The target is a HicB-like antitoxin of toxin-antitoxin system domain-containing protein from Bacteria candidate phyla, possibly one domain of a longer chain.

Target sequence: MKKTGTAHKIYNYIAIFDPAEEGGFNVSFPAFPGCVTFGKTFEEAKGKAREVLGLWLEELFARRERIPMRKSRPIIDEVEVTVRTR

The starting binder is a nanobody, numbered here sequentially along the chain shown: QVQLVQSGGGLVQAGGSLRLSCAASVRGYTGYAMGWYRQAPGKQRELVADIGILGSTTYADSGKGRFTISRDNAKNTVYLQMNRLKPEDTAVYYCHAKLSGSGGGTAWGQGTQVTVSS

Every structure and every verdict on binding below was computed, not measured at the bench.

The first variant carried L54T, a mutation in CDR2 of the binder. It is expected to help greatly, and it became the working design. The starting binder, with Leu54, had no reliable predicted placement on the target, so there were no old contacts to compare. With Thr54 a defined interface appeared: the residue sat against the target's Trp56, Glu59 and Leu60, its backbone hydrogen-bonded to Glu59, and its side chain hydrogen-bonded to Glu59 and Arg63. A plausible reason is that a small polar side chain can satisfy charged neighbors in a way that leucine cannot.

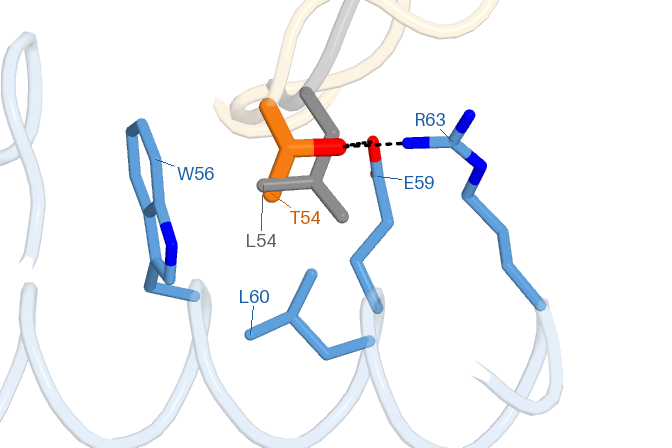
Close-up of L54T, with the old side chain in gray, the new one in orange and the target's Trp56, Glu59, Leu60 and Arg63 in blue. Throughout, dashed lines are the polar contacts of just the one model drawn; the text follows the consensus of the predictions, so the two can differ.

The next variant combined T30I in CDR1 with S56Y in CDR2. By the score it was superior to the working design and replaced it. Thr30 had touched the target's Val52 and Leu55; Ile30 kept both and added Glu51. Ser56 had hydrogen-bonded to Glu59 and rested on Arg63; Tyr56 gave up that hydrogen bond but stayed against Arg63. The larger side chains probably cover more of the target's surface, though the pair was tested together and neither mutation can claim the gain.

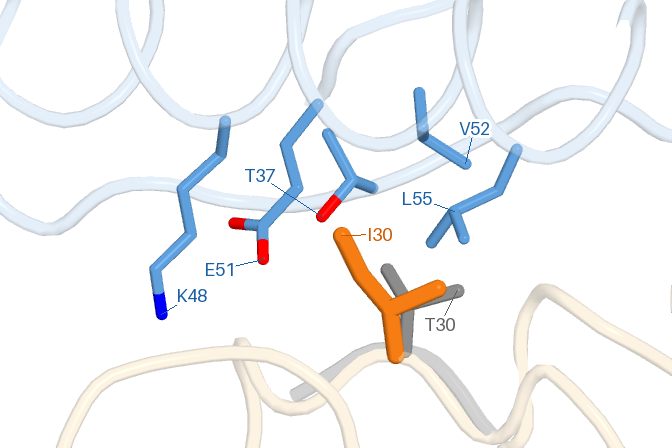
Close-up of T30I, with the target's Thr37, Lys48, Glu51, Val52 and Leu55 drawn.

Y56G then took the side chain off position 56 in CDR2. The variant is expected to hurt binding, so Tyr56 stayed. Where the tyrosine had lain against the target's Arg63, Gly56 made only marginal contact with Glu59 and Arg63. Thr54 picked up a hydrogen bond to Arg63, but this did not rescue the prediction. The likely cause is the loss of a broad aromatic surface beside the arginine.

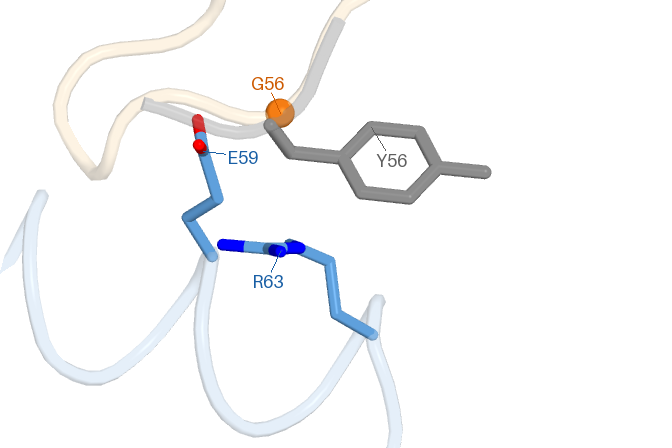
Close-up of Y56G, with the target's Glu59 and Arg63 drawn.

G52K placed a long, positively charged side chain in CDR2. The score put this variant level with the working design, which was left unchanged. Gly52 had hardly met the target's Glu59, whereas Lys52 lay against it. Elsewhere, the backbone of Gly28 gained a hydrogen bond to Thr37, and Tyr32 gained contact and a hydrogen bond with Glu59. Against that, Ile53 lost its contacts with Leu55 and Glu59, including a backbone hydrogen bond to Glu59. Gains and losses may simply have cancelled.

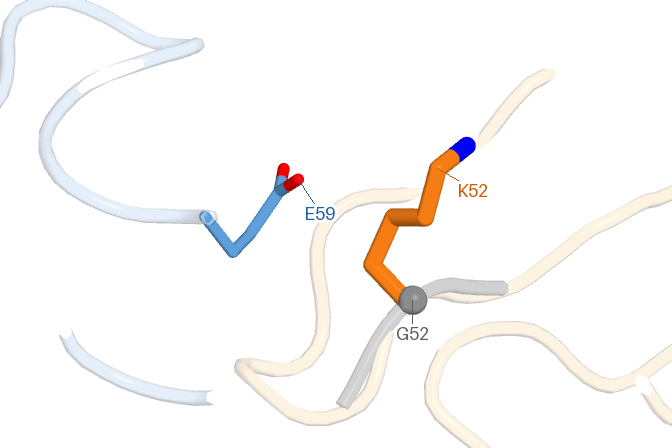
Close-up of G52K, with the target's Glu59 drawn.

Two CDR2 mutations came next as G52S/Y56M. The variant was inferior by the score, and the working design stood. Ser52 gained a hydrogen bond to the target's Glu59, and Met56 still rested on Arg63. Yet Tyr32 and Ile53 both lost contact with Leu55, and the Ile53 backbone lost its hydrogen bond to Glu59. One new polar contact perhaps could not repay the weakened greasy contacts; which mutation caused the loss is unresolved.

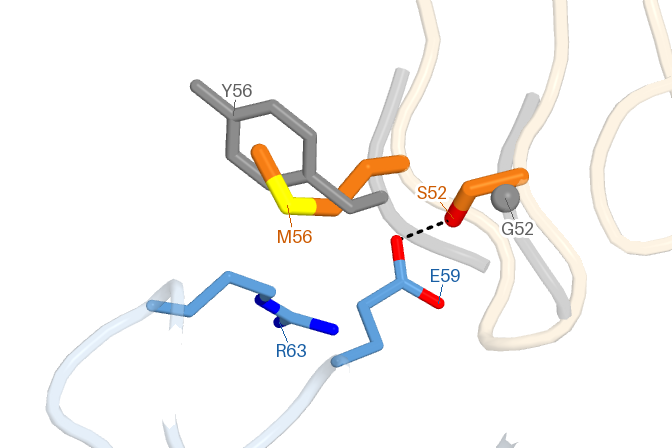
Close-up of G52S/Y56M, with the target's Glu59 and Arg63 drawn.

G52F/T54L put a bulky aromatic at position 52 and returned position 54 to its original leucine. This is expected to hurt severely, and neither mutation was kept. The predicted placement was lost altogether, and with it Thr54's contacts with the target's Trp56, Glu59 and Leu60. Losing the polar threonine is a reasonable suspect, since the starting binder also had Leu54 and no reliable placement, but Phe52 was never tested without Leu54.

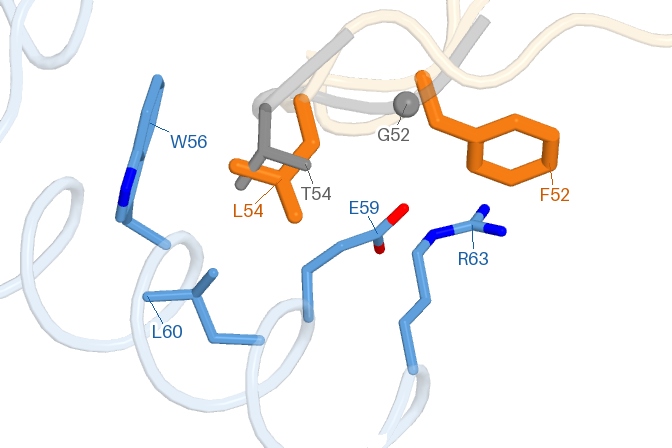
Close-up of G52F/T54L, with the target's Trp56, Glu59, Leu60 and Arg63 drawn.

Four mutations were then made at once: Y29F in CDR1 and G52F/T54L/Y56T in CDR2. By the score the variant was far inferior, and the working design carried on unaltered. Again no dependable placement was predicted. Tyr29 had only grazed the target's Lys48, but Thr54 and Tyr56 had made real contacts, with Glu59 and its neighbors and with Arg63. The result repeats the failure of Phe52 and Leu54 together and cannot say what Phe29 or Thr56 would do alone.

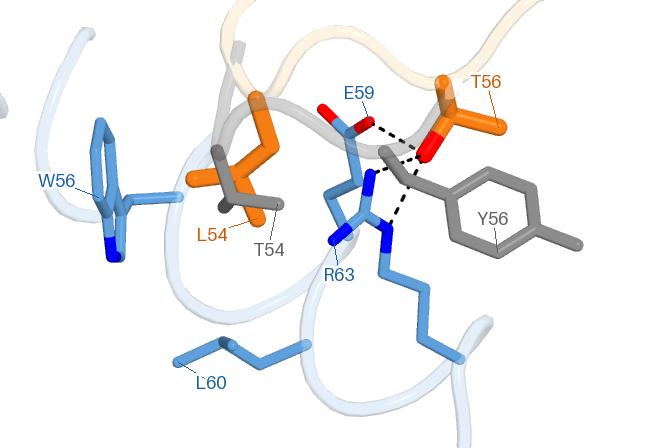
Close-up of T54L and Y56T, with the target's Trp56, Glu59, Leu60 and Arg63 drawn.

R27M in CDR1 was paired with S100T in CDR3. The pair is expected to hurt, and Arg27 and Ser100 remained. Arg27 had formed a salt bridge with the target's Glu22, hydrogen-bonded to Asn26 and lain on Phe38; Met27 kept only a faint touch on Phe38. Thr100 held its hydrogen bond to Glu51 and gained contact with Leu55, while Ile30 lost its contact there. The missing positive charge at position 27 is the most visible loss, though the pairing prevents a firm assignment.

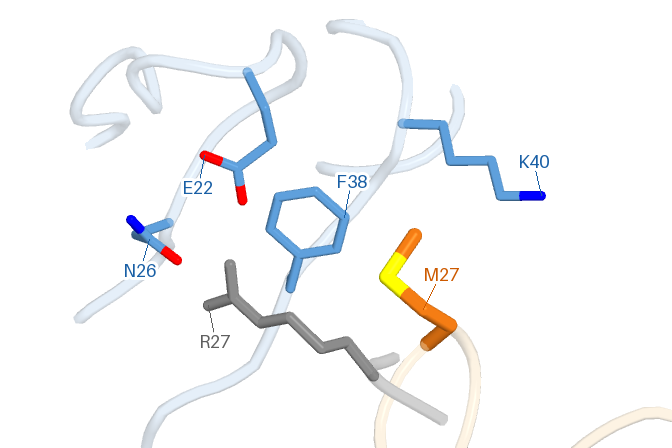
Close-up of R27M, with the target's Glu22, Asn26, Phe38 and Lys40 drawn.

I53F/T54I altered two neighboring residues of CDR2. The variant was far inferior by the score and was set aside. Phe53 reached the target's Val52, Leu55 and Trp56 but lost Glu59, including the backbone hydrogen bond. Ile54 still covered Trp56, Glu59 and Leu60, without either of threonine's hydrogen bonds to Glu59. Tyr56 did gain a hydrogen bond to Glu65. Greasy contact seems a poor substitute for the lost polar ones, although the two mutations cannot be separated here.

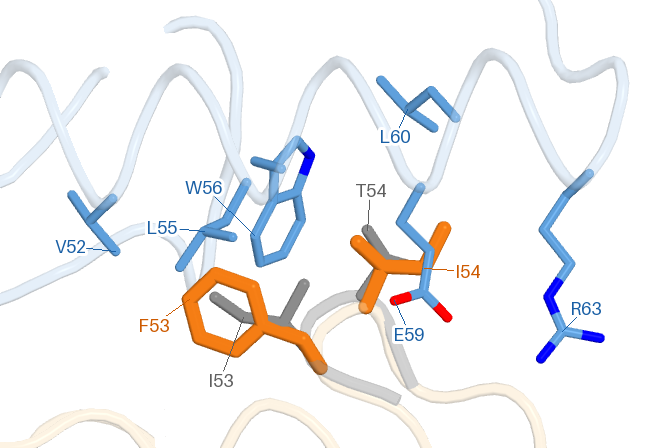
Close-up of I53F/T54I, with the target's Val52, Leu55, Trp56, Glu59, Leu60 and Arg63 drawn.

Another fourfold variant joined Y29D/A33L in CDR1 to G52K/I53L in CDR2. It was superior by the score, and all four mutations entered the working design. Asp29 formed a salt bridge with the target's Lys48, which Tyr29 had scarcely touched. Lys52 lay against Glu59. Leu53 kept Leu55, Trp56 and the backbone hydrogen bond to Glu59, while position 33 had no steady target contact before or after. Thr54 lost its contact with Leu60. Opposite charges at Asp29 and Lys48 offer a likely reason, but the four were never separated; G52K alone had earlier made no difference.

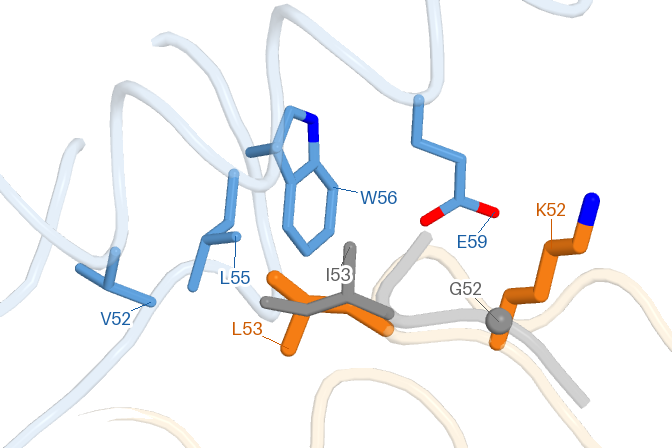
Close-up of G52K/I53L, with the target's Val52, Leu55, Trp56 and Glu59 drawn.

D29Y/L53I/T54I/G103K changed one residue in CDR1, two in CDR2 and one in CDR3. This combination is expected to hurt badly, so the working design kept its residues. Tyr29 lost the salt bridge to the target's Lys48, Ile53 kept only Trp56, and Ile54 had none of threonine's hydrogen bonds to Glu59. Position 103 had no steady contact either way. Lys52 gained a salt bridge with Glu59, but that evidently did not make up for the rest. Lost polar and charged contacts are the probable cause, with the shares unknown.

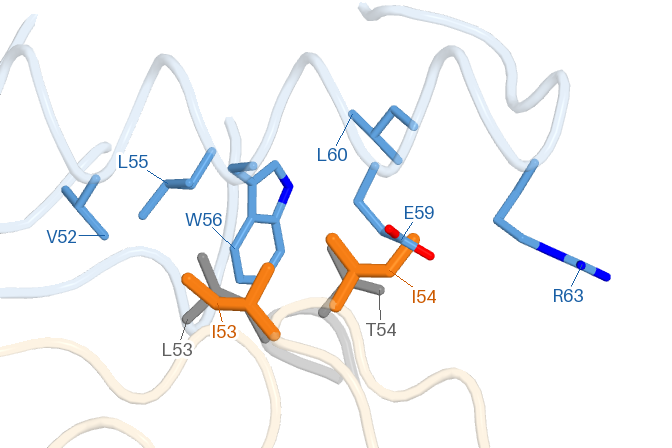
Close-up of L53I/T54I, with the target's Val52, Leu55, Trp56, Glu59, Leu60 and Arg63 drawn.

G28L tested a greasy side chain at a CDR1 glycine. By the score it was far inferior, and Gly28 was retained. Leu28 preserved the backbone hydrogen bond to the target's Lys48 and added contact with Phe38 and Lys40. Next to it, however, Asp29 lost its salt bridge with Lys48, and Tyr32 lost Leu55. The added bulk may have disturbed its neighbors.

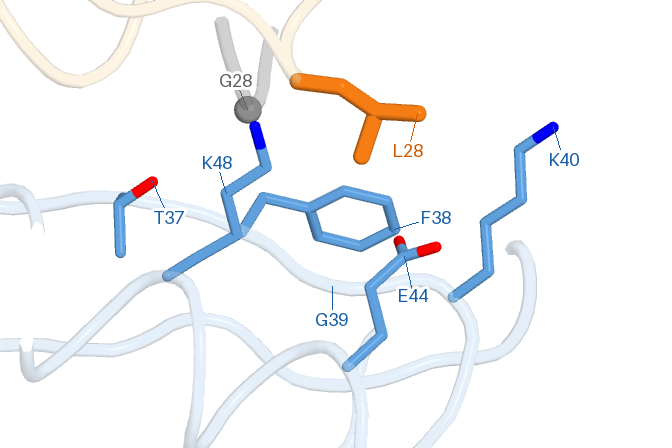
Close-up of G28L, with the target's Thr37, Phe38, Gly39, Lys40, Glu44 and Lys48 drawn.

In CDR2, Y56E exchanged an aromatic side chain for a negatively charged one. The variant is expected to hurt, and Tyr56 was kept. Both residues rested on the target's Arg63, and Glu56 even added a salt bridge with it. The contacts alone therefore do not explain the drop. One possibility is that the tyrosine's large aromatic surface matters more here than an extra charge pair, which would also fit the poorer result with glycine.

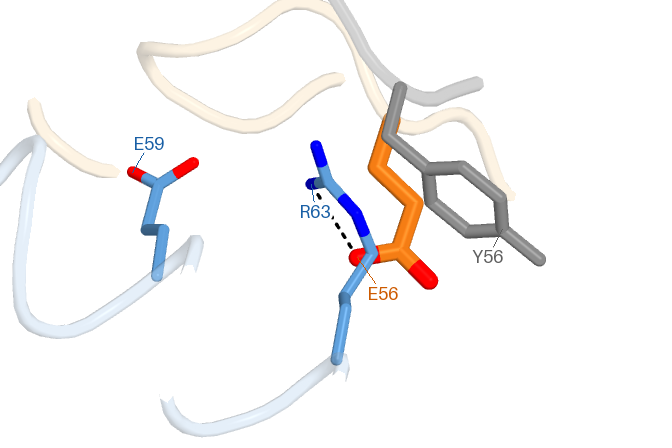
Close-up of Y56E, with the target's Glu59 and Arg63 drawn.

R27H in CDR1 was combined with L53F in CDR2. The variant was far inferior by the score, leaving the working design as it was. His27 still touched the target's Phe38 but lost the salt bridge to Glu22 and the hydrogen bond to Asn26. Phe53 contacted Cys35, Val52 and Trp56 in place of Leu55, and lost its backbone hydrogen bond to Glu59, as did Thr54. Lys52 gained a salt bridge with Glu59 but came close to the like-charged Arg63. Both sites lost contacts, so the damage cannot be assigned to one.

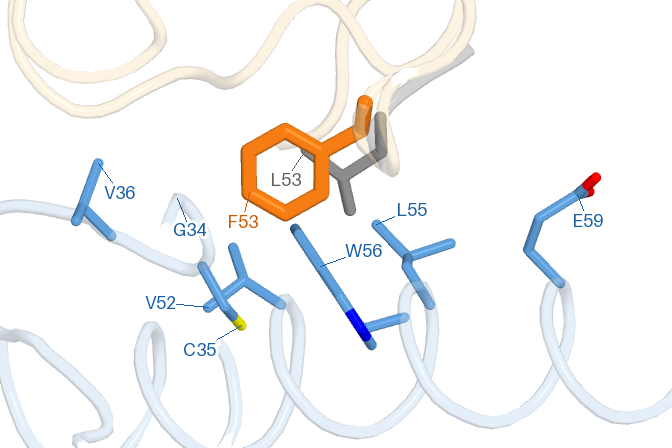
Close-up of L53F, with the target's Gly34, Cys35, Val36, Val52, Leu55, Trp56 and Glu59 drawn.

R27W tested position 27 by itself. It is expected to hurt severely, and Arg27 stayed in place. The salt bridge to the target's Glu22, the hydrogen bond to Asn26 and the firm contact with Phe38 all vanished, leaving Trp27 with slight touches on Phe38 and Lys40. Tryptophan is large but carries no charge to pair with the glutamate, which probably accounts for much of the loss.

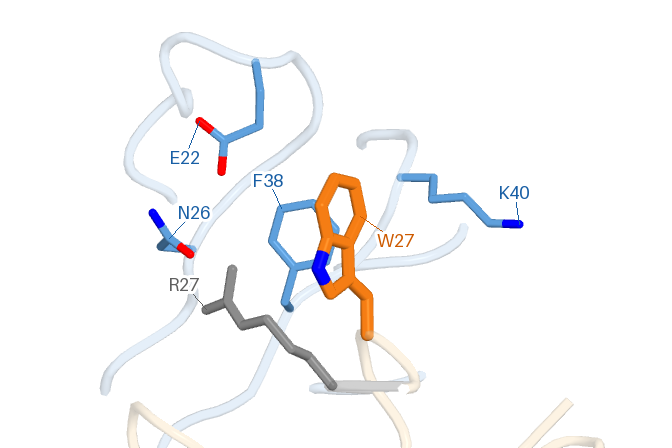
Close-up of R27W, with the target's Glu22, Asn26, Phe38 and Lys40 drawn.

G28D/S100E introduced two negative charges, one in CDR1 and one in CDR3. By the score this was far inferior, and neither was adopted. Asp28 kept the backbone hydrogen bond to the target's Lys48 and touched Phe38, but sat near Glu44. Glu100 reached Leu55 yet came close to Glu51, and the neighboring Gly101 backbone lost its hydrogen bond to Glu51. Repulsion between like charges is a natural explanation, shared between two sites.

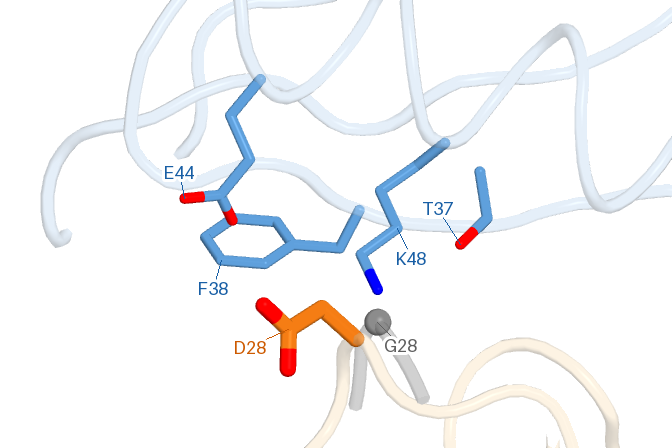
Close-up of G28D, with the target's Thr37, Phe38, Glu44 and Lys48 drawn.

L53V shortened a CDR2 side chain. The variant was inferior by the score, and Leu53 was kept. Val53 held on to the target's Trp56 but lost Leu55 and the backbone hydrogen bond to Glu59; Thr54 also lost both of its hydrogen bonds to Glu59. A new salt bridge from Lys52 to Glu59 was not enough to compensate. Valine is probably too small to fill the space that leucine did.

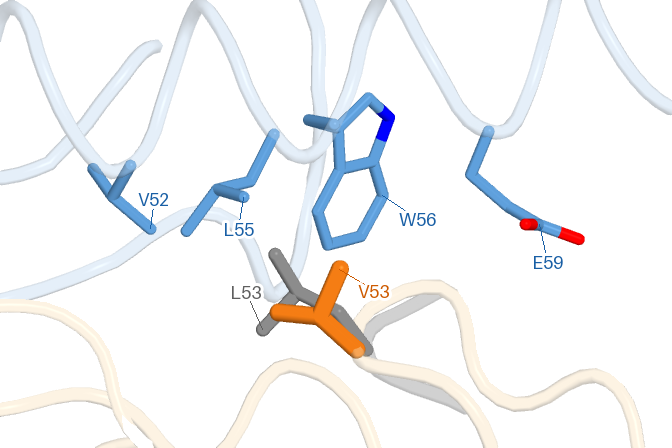
Close-up of L53V, with the target's Val52, Leu55, Trp56 and Glu59 drawn.

T54I now stood alone in CDR2. It is expected to hurt, and Thr54 was retained. Ile54 kept the backbone hydrogen bond to the target's Glu59, stayed on Trp56 and Glu59, and gained Leu60. What it lost was the side-chain hydrogen bond to Glu59. Tyr56 gained a hydrogen bond to Glu65, while Ser100 lost contact with Glu51. Isoleucine cannot form threonine's side-chain hydrogen bond, a likely part of the penalty.

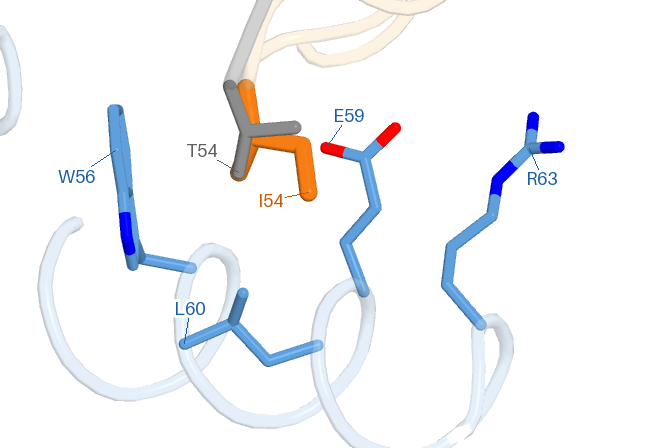
Close-up of T54I, with the target's Trp56, Glu59, Leu60 and Arg63 drawn.

G28P/L53R/T54V/G101H spread four mutations over all three CDRs. The variant was far inferior by the score and was not carried forward. No trustworthy placement remained, so the backbone hydrogen bonds of Gly28 to the target's Lys48 and of Gly101 to Glu51 were gone, along with the contacts of Leu53 and Thr54. Valine's lack of a hydroxyl and arginine's charge in a greasy spot may both have contributed; the test cannot rank the four.

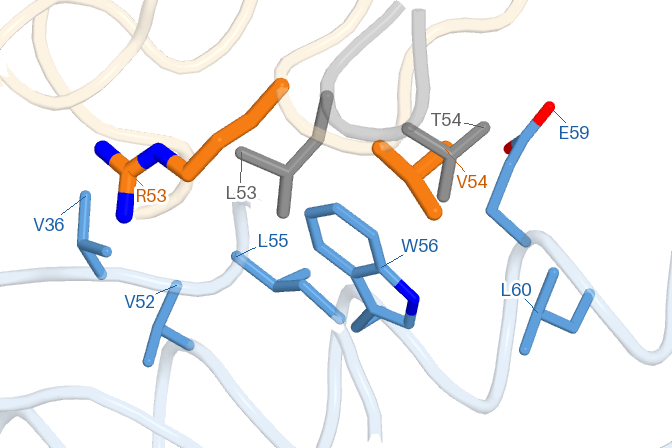
Close-up of L53R/T54V, with the target's Val36, Val52, Leu55, Trp56, Glu59 and Leu60 drawn.

The best design overall was therefore the one assembled when Y29D/A33L/G52K/I53L joined L54T and T30I/S56Y: QVQLVQSGGGLVQAGGSLRLSCAASVRGDIGYLMGWYRQAPGKQRELVADIKLTGYTTYADSGKGRFTISRDNAKNTVYLQMNRLKPEDTAVYYCHAKLSGSGGGTAWGQGTQVTVSS

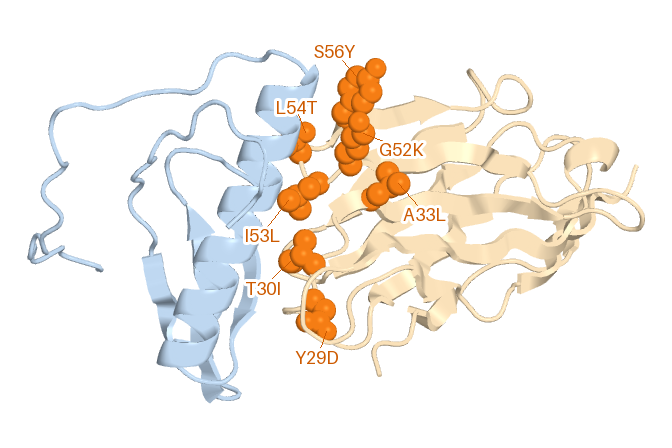
The whole final complex, with the target in pale blue, the binder in pale orange and the side chains that differ from the start as orange spheres.

By these predictions, the target wants a binder that covers the greasy residues Val52, Leu55 and Trp56 while answering the charges around them. Position 54 carries much of the interface and favors a small side chain that can hydrogen-bond to Glu59: threonine beat leucine and isoleucine in single tests. Position 53 favors leucine, which reaches Leu55 and Trp56; valine alone did worse, and phenylalanine, isoleucine and arginine appeared only in poorer combinations. Position 56 favors tyrosine against Arg63, since glycine and glutamate each scored lower alone.

In CDR1, position 27 favors arginine, facing Glu22, Asn26 and Phe38, and tryptophan there was costly. Position 28 favors glycine, with its backbone on Lys48; leucine alone was much worse. Aspartate at 29 suits Lys48, and isoleucine at 30 suits the greasy patch, but both arrived in company, so their own worth is less certain. Lysine at 52 looks tolerated rather than decisive. In CDR3, Ser100 and Gly101 sit by Glu51, where added negative charge looks unwise, though it was tried only alongside another mutation.

The predictions advise against trading the hydrogen bonds to Glu59 for more greasy contact, removing the positive charge at 27, or adding bulk at 28. They also show that a new salt bridge does not guarantee a better design when it costs contacts that already work.